Biochemist: The target is the calcium binding protein CcbP from Anabaena: MPRRVREDPAREDRILFEIVVDAYNETERAMSWYYYLQDKLKLPFTAKCRLPRAASPTTTHLEVVVLAMAPEDECMSEVHVIAKAGRSKLTVPLEQLECLSEDSESRQAVSDWHYWRARGYMY

The starting nanobody, numbered sequentially along its chain, is: EVQLQASGGGLVQAGGSLRLSCAASRSIRSMRSMGWYRQAPGKQRELVASIKNFGTIDYPDSVKGRFAISRDNAENTVYLQMNSLKPEDTAVYYCNTRLYGGSEFWGQGTQVTVSS

Here is the predicted structure of the unmutated complex.
Amino acid sequence: MPRRVREDPAREDRILFEIVVDAYNETERAMSWYYYLQDKLKLPFTAKCRLPRAASPTTTHLEVVVLAMAPEDECMSEVHVIAKAGRSKLTVPLEQLECLSEDSESRQAVSDWHYWRARGYMY
Amino acid sequence: EVQLQASGGGLVQAGGSLRLSCAASRSIRSMRSMGWYRQAPGKQRELVASIKNFGTIDYPDSVKGRFAISRDNAENTVYLQMNSLKPEDTAVYYCNTRLYGGSEFWGQGTQVTVSS
């Protein structure tokens, strides 16, 4: 059951007037979010990746290092990042990551994305 | 951090043309807007042209029809074509950019002098 978060006036203002202010369609909103996150995130940063759960009763989180934004064309439905888990690199939806960065602007930007997704907003 | 390098200014007679260039140190595809401003001695800096990432262009009435802004994403450069120049266009011209995260960066000025 998807959780519905309460409206947050400060985030709504940031989204409306800073992130999607110049976007008039789905593609432009996707690109606006992409460039906002690219500008705000201090890379690399450590994150916990929530693994999609199948049969296990224990939820597992994989600690990863987020290295980069995924290419723009991989972010047209939702934002993806490139992350390192041990020796492997993966492309991971940002929605699945809990940002552990000490940089407050990075934490806020990831939190703004999570808010957008949790509100159910469409590109 | 974005560095902007403006060039192309100079001395020109009234009725003439100049093309200003603003080269950016990183991809201009990621910039929310880019623009040109000018400042004449004793006056406030004023917008001359702006172009947003998705194509919206604005000009004040004082230059509309005479100036044209354009961008070249491959060269990371924004241009200002200035035609039918008048002595009142004499000023230092600055380029600027605003990013989606709110940061603003300015280039050095380039002098444009229009003689009668």
């Amino acid at each position: 059951m998807p959780r519905r978060v309460r409206e947050d006036p400060a985030r709504e203002d940031r989204i409306l007037f800073e992130i999607v202010v110049d976007a008039y369609n789905e593609t432009e909103r996707a690109m606006s979010w992409y460039y906002y996150l690219q500008d705000k995130l201090k890379l690399p940063f450590t994150a916990k990746c929530r693994l999609p759960r199948a049969a296990s009763p224990t939820t597992t989180h994989l600690e990863v290092v987020v290295l980069a934004m995924a290419p723009e064309d991989e972010c047209m439905s939702e934002v993806h990042v490139i992350a390192k888990a041990g020796r492997s690199k993966l492309t991971v939806p940002l929605e699945q990551l809990e940002c552990l960065s000490e940089d407050s602007e990075s934490r806020q930007a990831v939190s703004d994305w999570h808010y957008w997704r949790a509100r159910g907003y469409m590109y | 951090e974005v560095q902007l390098q403006a060039s192309g200014g100079g001395l020109v007679q009234a009725g003439g043309s100049l093309r200003l260039s603003c080269a950016a140190s990183r991809s201009i595809r990621s910039m929310r807007s880019m623009g040109w401003y000018r400042q004449a001695p004793g006056k406030q800096r004023e917008l001359v042209a702006s172009i947003k990432n998705f194509g919206t262009i604005d000009y004040p009435d004082s230059v509309k029809g005479r100036f044209a802004i354009s961008r070249d994403n491959a060269e990371n450069t924004v241009y200002l074509q200035m035609n039918s120049l008048k002595p009142e266009d004499t000023a230092v011209y600055y380029c600027n950019t605003r990013l989606y995260g709110g940061s603003e960066f300015w280039g050095q000025g380039t002098q444009v002098t229009v003689s009668s």

Structural biologist: Every structure here is predicted, and each verdict on binding is computed from those structures rather than measured.

Biochemist: In the nanobody, are Ser30 to Thr, Arg32 to Asn and Gly101 to Asn together likely to strengthen binding?

Structural biologist: No, they probably weaken it greatly, so the starting design stays. There, Ser30 rests against the target's Tyr35, Arg32 forms a salt bridge with its Asp22, and the Gly101 backbone hydrogen-bonds to its Lys40. The variant has no reliable pose. Asparagine cannot supply arginine's charge, which may be part of the reason.

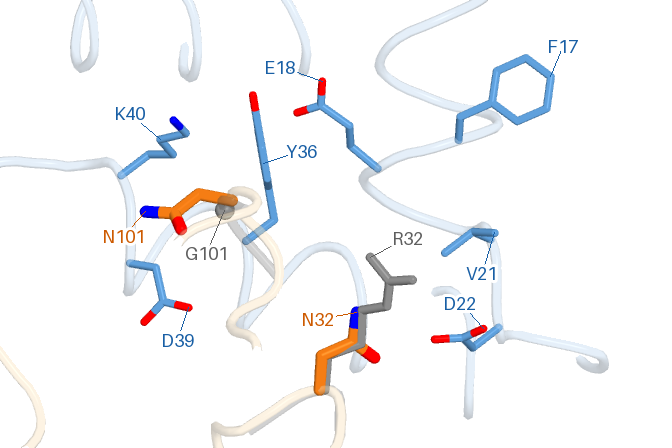
Arg32 to Asn and Gly101 to Asn overlaid on the earlier pose near target Asp22 and Lys40, with old side chains gray, new ones orange and target residues blue. Dashes in these pictures mark polar contacts in a single prediction; the text follows the consensus of the predictions, so the two can differ.

Biochemist: With Ser30 to Lys and Tyr100 to Phe, is predicted binding tighter or looser?

Structural biologist: Much looser in the prediction, so neither is kept. Tyr100 lies against the target's Ser32, Tyr35 and Tyr36, and phenylalanine retains its ring. Putting a long, charged lysine beside target Tyr35 is the bigger chemical change, but the variant's placement is too uncertain to show what happens.

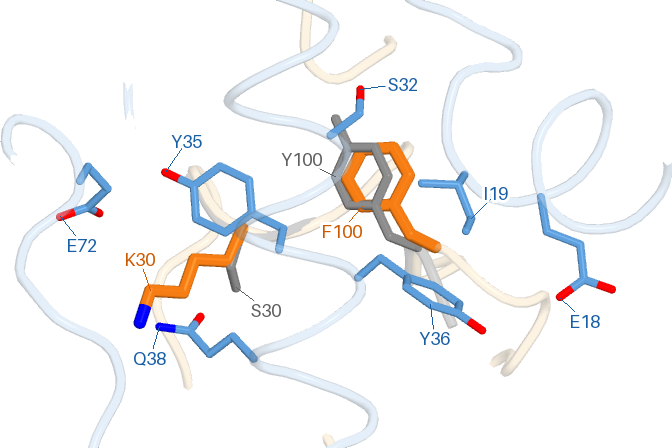
Tyr100 to Phe and Ser30 to Lys on the earlier pose, near target Tyr35 and Tyr36.

Biochemist: Any binding benefit from Arg29 to Lys, Tyr100 to Phe and Ser103 to Thr?

Structural biologist: Yes, a predicted benefit, and this becomes the best design so far. Phe100 keeps the same three target neighbours and adds a backbone hydrogen bond to Asp39. Lys29 only grazes the target's Tyr35 and Glu72, giving up arginine's salt bridge to the latter, and position 103 makes no lasting contact before or after. Elsewhere, Arg32 gains a hydrogen bond to the target's Glu18 backbone, and Phe54 reaches its Ala23. No single mutation can take the credit, but Phe100 is evidently tolerated, which casts suspicion on Lys30 in the previous design.

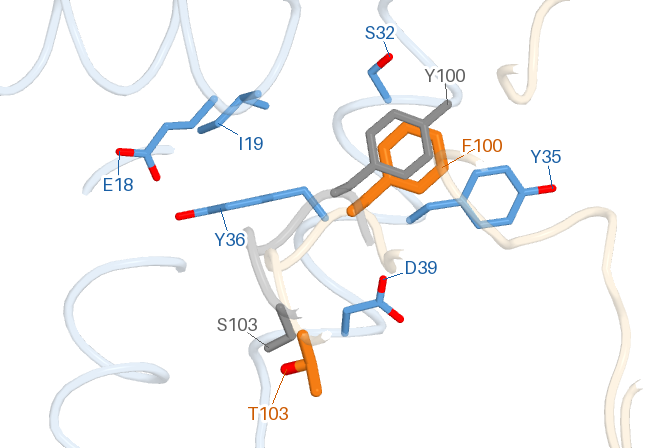
Tyr100 to Phe and Ser103 to Thr, with target Ser32, Tyr35, Tyr36 and Asp39.

Biochemist: Classify Phe54 to Ser, Phe100 to Leu and Gly101 to Tyr as enhancing, reducing or neutral for predicted affinity.

Structural biologist: Strongly reducing, by prediction, and no trustworthy complex emerges. Phe54 in CDR2 covers the target's Asp22, Ala23, Glu28 and Met31, while Phe100 in CDR3 meets its pair of helical tyrosines. Removing both rings probably sacrifices much buried surface, and tyrosine adds bulk where Gly101 had no side chain.

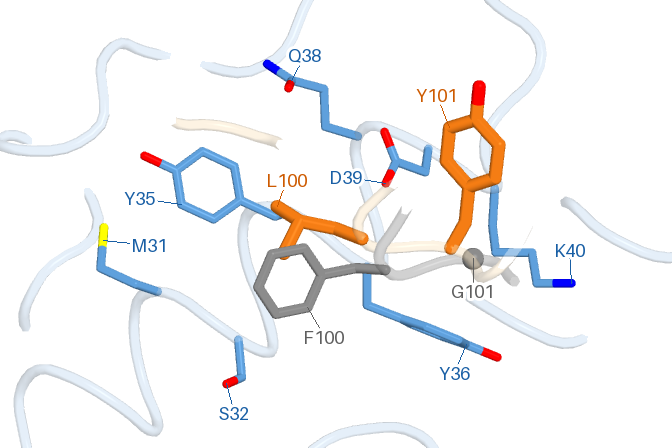
Phe100 to Leu and Gly101 to Tyr on the earlier pose, near target Tyr35, Tyr36 and Lys40.

Biochemist: True or false: Arg32 to Lys, Lys52 to Ser and Gly101 to Gln strengthen predicted binding.

Structural biologist: False; modelled binding gets far weaker, with no dependable pose. Arg32 and Lys52 both form salt bridges with the target's Asp22. Serine removes one charge, and lysine keeps the other but lacks arginine's broad hydrogen-bonding head. That could loosen the hold on Asp22, although Gln101 may contribute too.

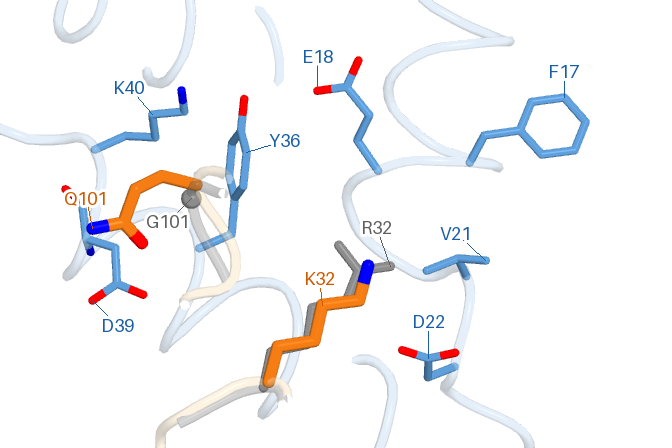
Gly101 to Gln and Arg32 to Lys on the earlier pose, near target Glu18, Asp22 and Lys40.

Biochemist: Predict the effect of Phe100 to Leu and Gly101 to Leu on complex formation.

Structural biologist: It is predicted to be strongly disfavoured, and the nanobody finds no clear placement. Leucine is hydrophobic but offers no flat face to the target's Tyr35 and Tyr36. At 101, it may also restrict the backbone shape that lets glycine reach target Lys40.

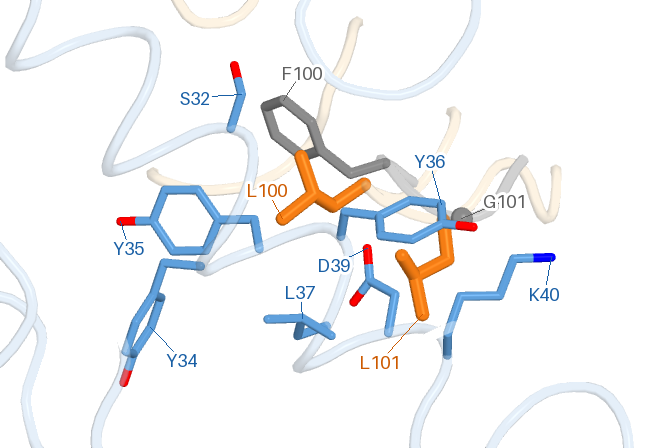
Phe100 to Leu and Gly101 to Leu on the earlier pose, near target Tyr35, Tyr36 and Lys40.

Biochemist: Are Arg26 to Asn, Leu99 to Ile and Phe100 to Leu likely to strengthen binding?

Structural biologist: No, they probably weaken it sharply, and the pose is unreliable. All three original residues touch the target's Asp39: Arg26 by a salt bridge, Leu99 by packing and Phe100 through a backbone hydrogen bond. Asparagine drops the charge and isoleucine branches closer to the backbone. Leu100 again accompanies a predicted loss, now with Gly101 intact.

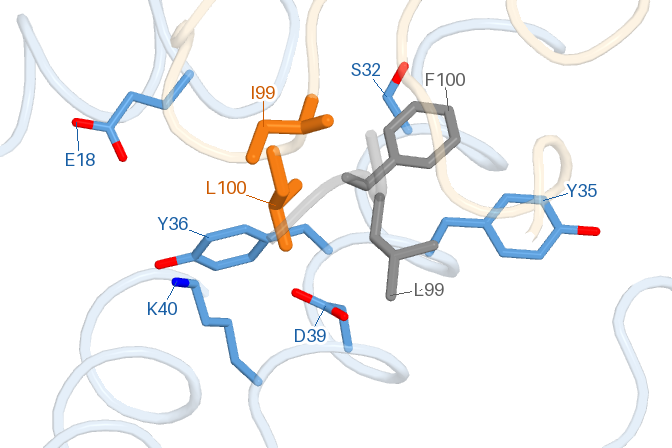
Phe100 to Leu and Leu99 to Ile, with target Tyr35, Tyr36 and Asp39.

Biochemist: With Lys29 to Gln, Ser30 to Phe and Phe54 to Asn, is predicted binding tighter or looser?

Structural biologist: Far looser, according to the prediction, which cannot settle on an arrangement. Lys29 has only slight contact to lose. I suspect the other two more: phenylalanine may crowd the target's Tyr35 where serine fits, and a small, polar Asn54 would cover its Met31 poorly.

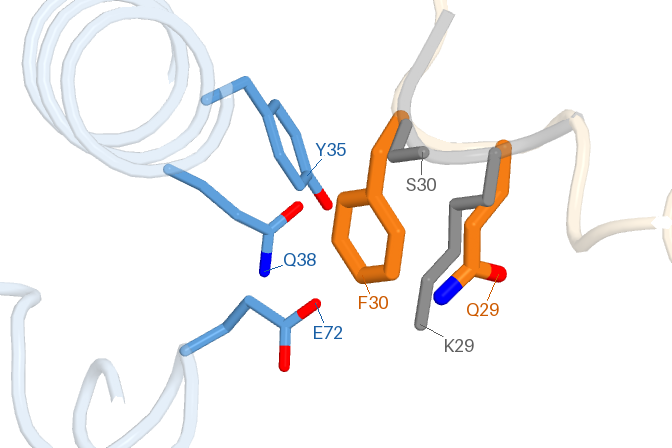
Ser30 to Phe and Lys29 to Gln on the earlier pose, near target Tyr35, Gln38 and Glu72.

Biochemist: Any binding benefit from Phe54 to Tyr and Gly101 to Leu?

Structural biologist: None; they are a large predicted liability, leaving no credible pose. Tyrosine adds just a hydroxyl, though that could sit badly near the target's Glu28 and Met31. Gly101 is replaced too, so this doesn't establish that position 54 rejects tyrosine.

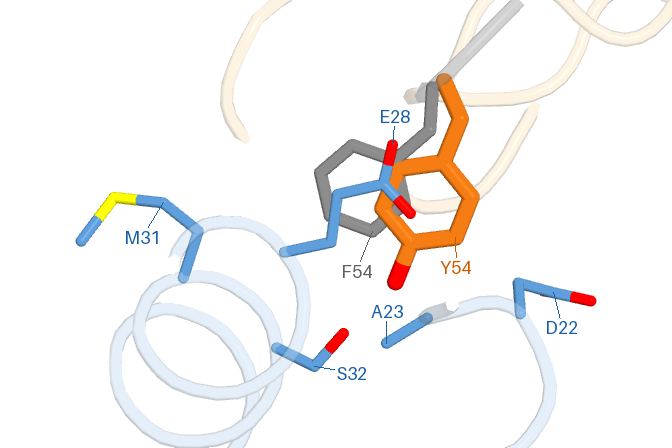
Phe54 to Tyr on the earlier pose, near target Ala23, Glu28 and Met31.

Biochemist: How would you classify Ser30 to Gly, Phe54 to Trp and Leu99 to Pro?

Structural biologist: As markedly affinity-reducing in the prediction, with the placement in doubt. Glycine removes the side chain touching the target's Tyr35, tryptophan may be too large for the patch around its Met31, and proline could bend CDR3 away from its Asp39.

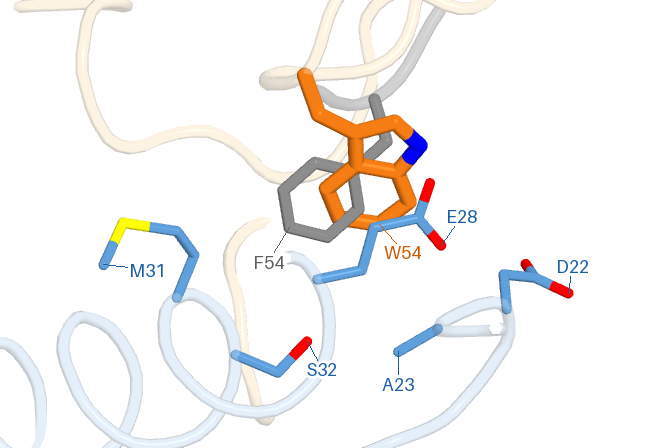
Phe54 to Trp, with target Asp22, Ala23, Glu28 and Met31.

Biochemist: True or false: Lys52 to Tyr, Leu99 to His and Phe100 to Met strengthen predicted binding.

Structural biologist: False; computed binding is much weaker, and no convincing complex forms. Tyrosine cannot replace Lys52's salt bridge to the target's Asp22. Histidine makes the contact at 99 more polar, and methionine takes the ring away from target Tyr35 and Tyr36. Any of these could be responsible.

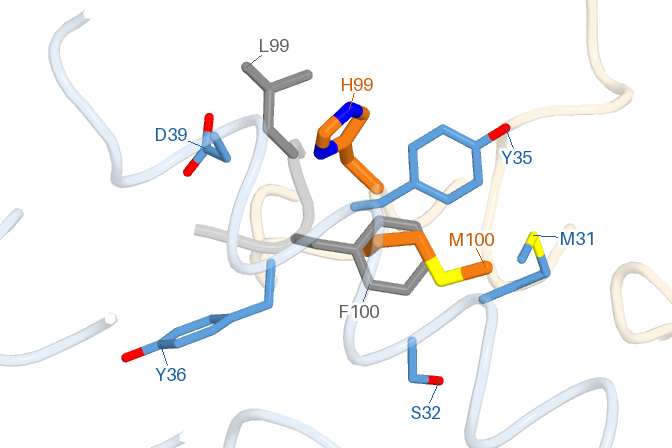
Phe100 to Met and Leu99 to His, with target Tyr35, Tyr36 and Asp39.

Biochemist: What do Phe54 to Pro and Gly101 to Arg do to predicted complex formation?

Structural biologist: It is predicted to be heavily disfavoured, with no well-defined pose. Proline constrains CDR2 and removes the ring lying over the target's Met31. Arginine might seem suited to an acidic target, but at 101 it brings bulk and positive charge near target Lys40.

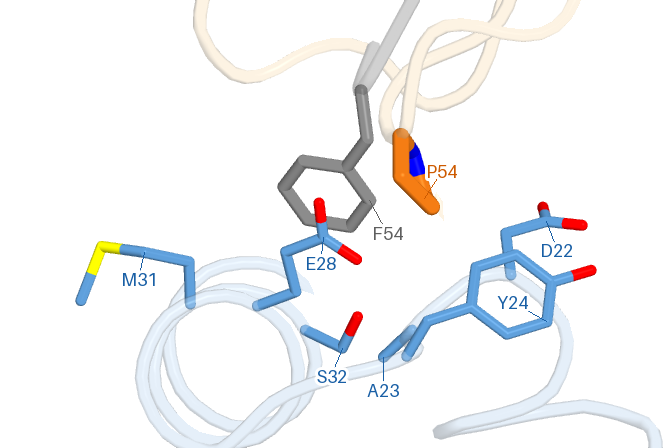
Phe54 to Pro on the earlier pose, near target Ala23, Glu28 and Met31.

Biochemist: Are Lys29 to Phe, Lys52 to Tyr and Phe54 to Lys likely to strengthen binding?

Structural biologist: No, they probably weaken it a great deal, and the pose is uncertain. Positive charges disappear beside the target's Glu72 and Asp22. Lys54 could in principle pair with its Glu28, but apparently that doesn't make up for the lost ring and charges.

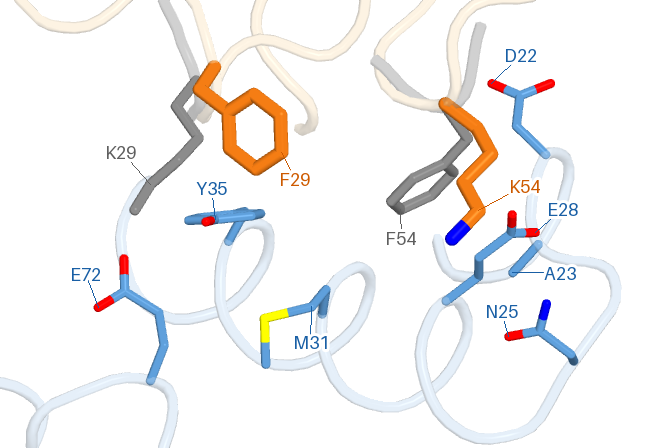
Phe54 to Lys and Lys29 to Phe on the earlier pose, near target Glu28, Met31 and Glu72.

Biochemist: With Ser30 to Asp and Leu99 to Met, is predicted binding tighter or looser?

Structural biologist: Tighter in the prediction, making this the best design so far. Asp30 keeps serine's contact with the target's Tyr35 and adds a hydrogen bond to its Gln38. Met99 lies against target Asp39 as leucine does, although Arg26 loses its salt bridge there. The new hydrogen bond or methionine's flexibility may account for the gain.

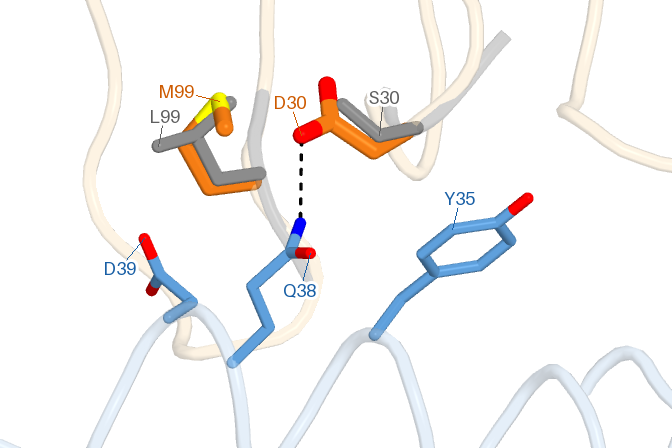
Ser30 to Asp and Leu99 to Met, with target Tyr35, Gln38 and Asp39.

Biochemist: Any binding benefit from Asp30 to Ser and Thr56 to Ser?

Structural biologist: None; the predicted loss is large, so Asp30 and Thr56 stay. No reliable pose remains. Asp30's hydrogen bond to the target's Gln38 is at stake, but serine fits there in earlier designs, and Thr56 has no persistent target contact. The contacts don't explain so large a drop.

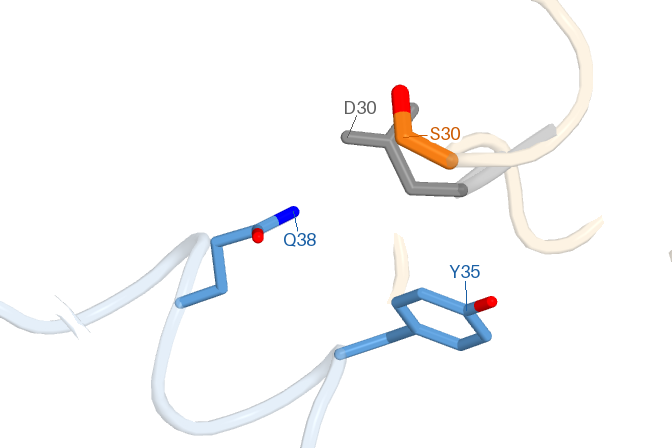
Asp30 to Ser on the earlier pose, near target Tyr35 and Gln38.

Biochemist: How would you classify Asp30 to Ser with Asn53 to Ala?

Structural biologist: As affinity-enhancing in the prediction, and it is now the best design so far. Ser30 still touches the target's Tyr35 but gives up the bond to Gln38. Asn53 only brushes that tyrosine, and alanine makes no regular contact. Elsewhere, Arg26 regains its salt bridge to target Asp39, while Arg32 trades its bond to the target's Glu18 backbone for a salt bridge with that residue and also meets Val21. Phe54 loses contact with target Asp22, and Gly101 loses a backbone hydrogen bond to Asp39. Since this design and the previous one share Ser30, the difference between them points to Ala53 helping, Ser56 hurting, or both, perhaps through the shape of CDR2.

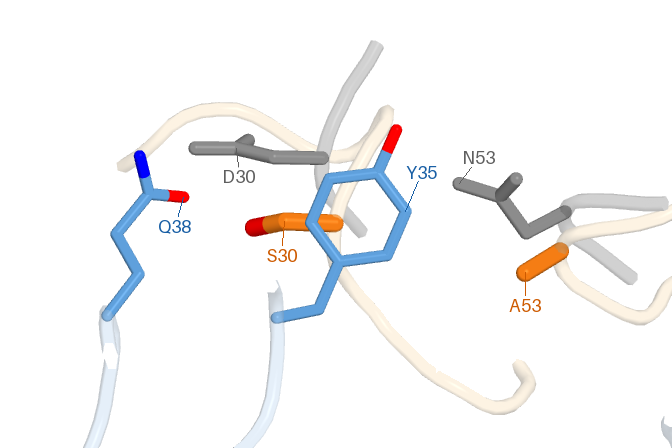
Asp30 to Ser and Asn53 to Ala, with target Tyr35 and Gln38.

Biochemist: True or false: Arg26 to Phe, Arg32 to Ile and Gly102 to Lys strengthen predicted binding.

Structural biologist: False; predicted binding falls steeply, without a believable pose. Two hydrophobic residues replace arginines that pair with the target's Asp39, Glu18 and Asp22. Gly102 only skims target Glu18, and a lysine there apparently cannot compensate.

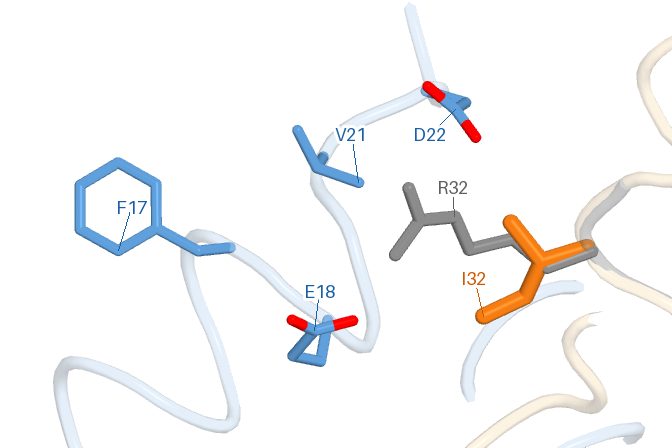
Arg32 to Ile on the earlier pose, near target Phe17, Glu18, Val21 and Asp22.

Biochemist: Predict the effect of Arg32 to Lys and Phe100 to Tyr on complex formation.

Structural biologist: It is predicted to be strongly disfavoured, so neither is kept. Arg32 bridges the target's Glu18 and Asp22, touches Val21 and hydrogen-bonds to the Phe17 backbone; Lys32 manages only a bond to the Glu18 backbone. Tyr100 keeps target Ser32, Tyr35 and Tyr36 but loses Ile19. The nanobody's Arg26, Lys29 and Arg98 also lose salt bridges, although Gly101 regains its bond to target Asp39. The contacts point mainly to position 32, suggesting that charge alone is not enough there.

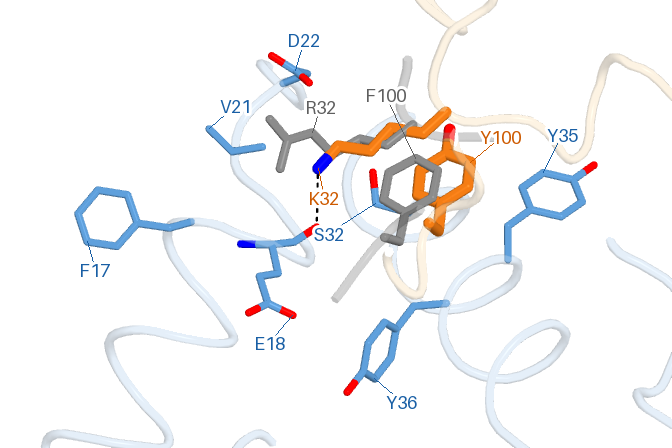
Phe100 to Tyr and Arg32 to Lys, with target Glu18, Asp22, Tyr35 and Tyr36.

Biochemist: Which design is best overall?

Structural biologist: The one carrying Arg29 to Lys, Asn53 to Ala, Leu99 to Met, Tyr100 to Phe and Ser103 to Thr. It is predicted to bind far better than the start, with a confidently modelled interface: EVQLQASGGGLVQAGGSLRLSCAASRSIKSMRSMGWYRQAPGKQRELVASIKAFGTIDYPDSVKGRFAISRDNAENTVYLQMNSLKPEDTAVYYCNTRMFGGTEFWGQGTQVTVSS

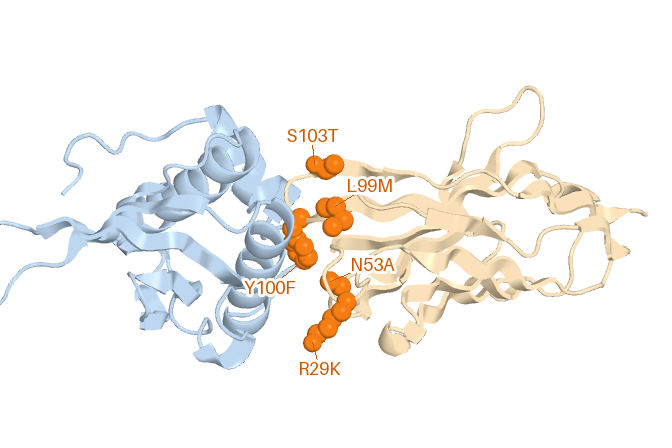
The whole final complex, with the target pale blue, the nanobody pale orange and side chains that differ from the start as orange spheres.

Biochemist: So what does this target want from a binder?

Structural biologist: The predictions favour positive side chains facing its acidic residues. The nanobody's Arg32 pairs with target Glu18 and Asp22, Lys52 with Asp22, Arg98 with Glu18, Arg26 with Asp39 and Lys29 with Glu72. They also favour two phenylalanines: Phe54 against target Ala23, Glu28 and Met31, and Phe100 against Ile19, Ser32, Tyr35 and Tyr36.

Around those, they favour serine or aspartate at 30 beside target Tyr35, methionine or leucine at 99 beside Asp39, and glycine at 101, whose backbone bonds to that of target Glu18 in the final design. Thr103 adds a hydrogen bond to target Lys40. Ala53 and Thr56 are worth retaining despite their lack of steady contact.

Avoid replacing Arg32, even with lysine, removing the charge at 52, exchanging Phe54, losing the ring at 100, or putting bulk at 30 or 101. Because mutations always come in groups here, these are patterns across the predictions, and no position's contribution is established on its own.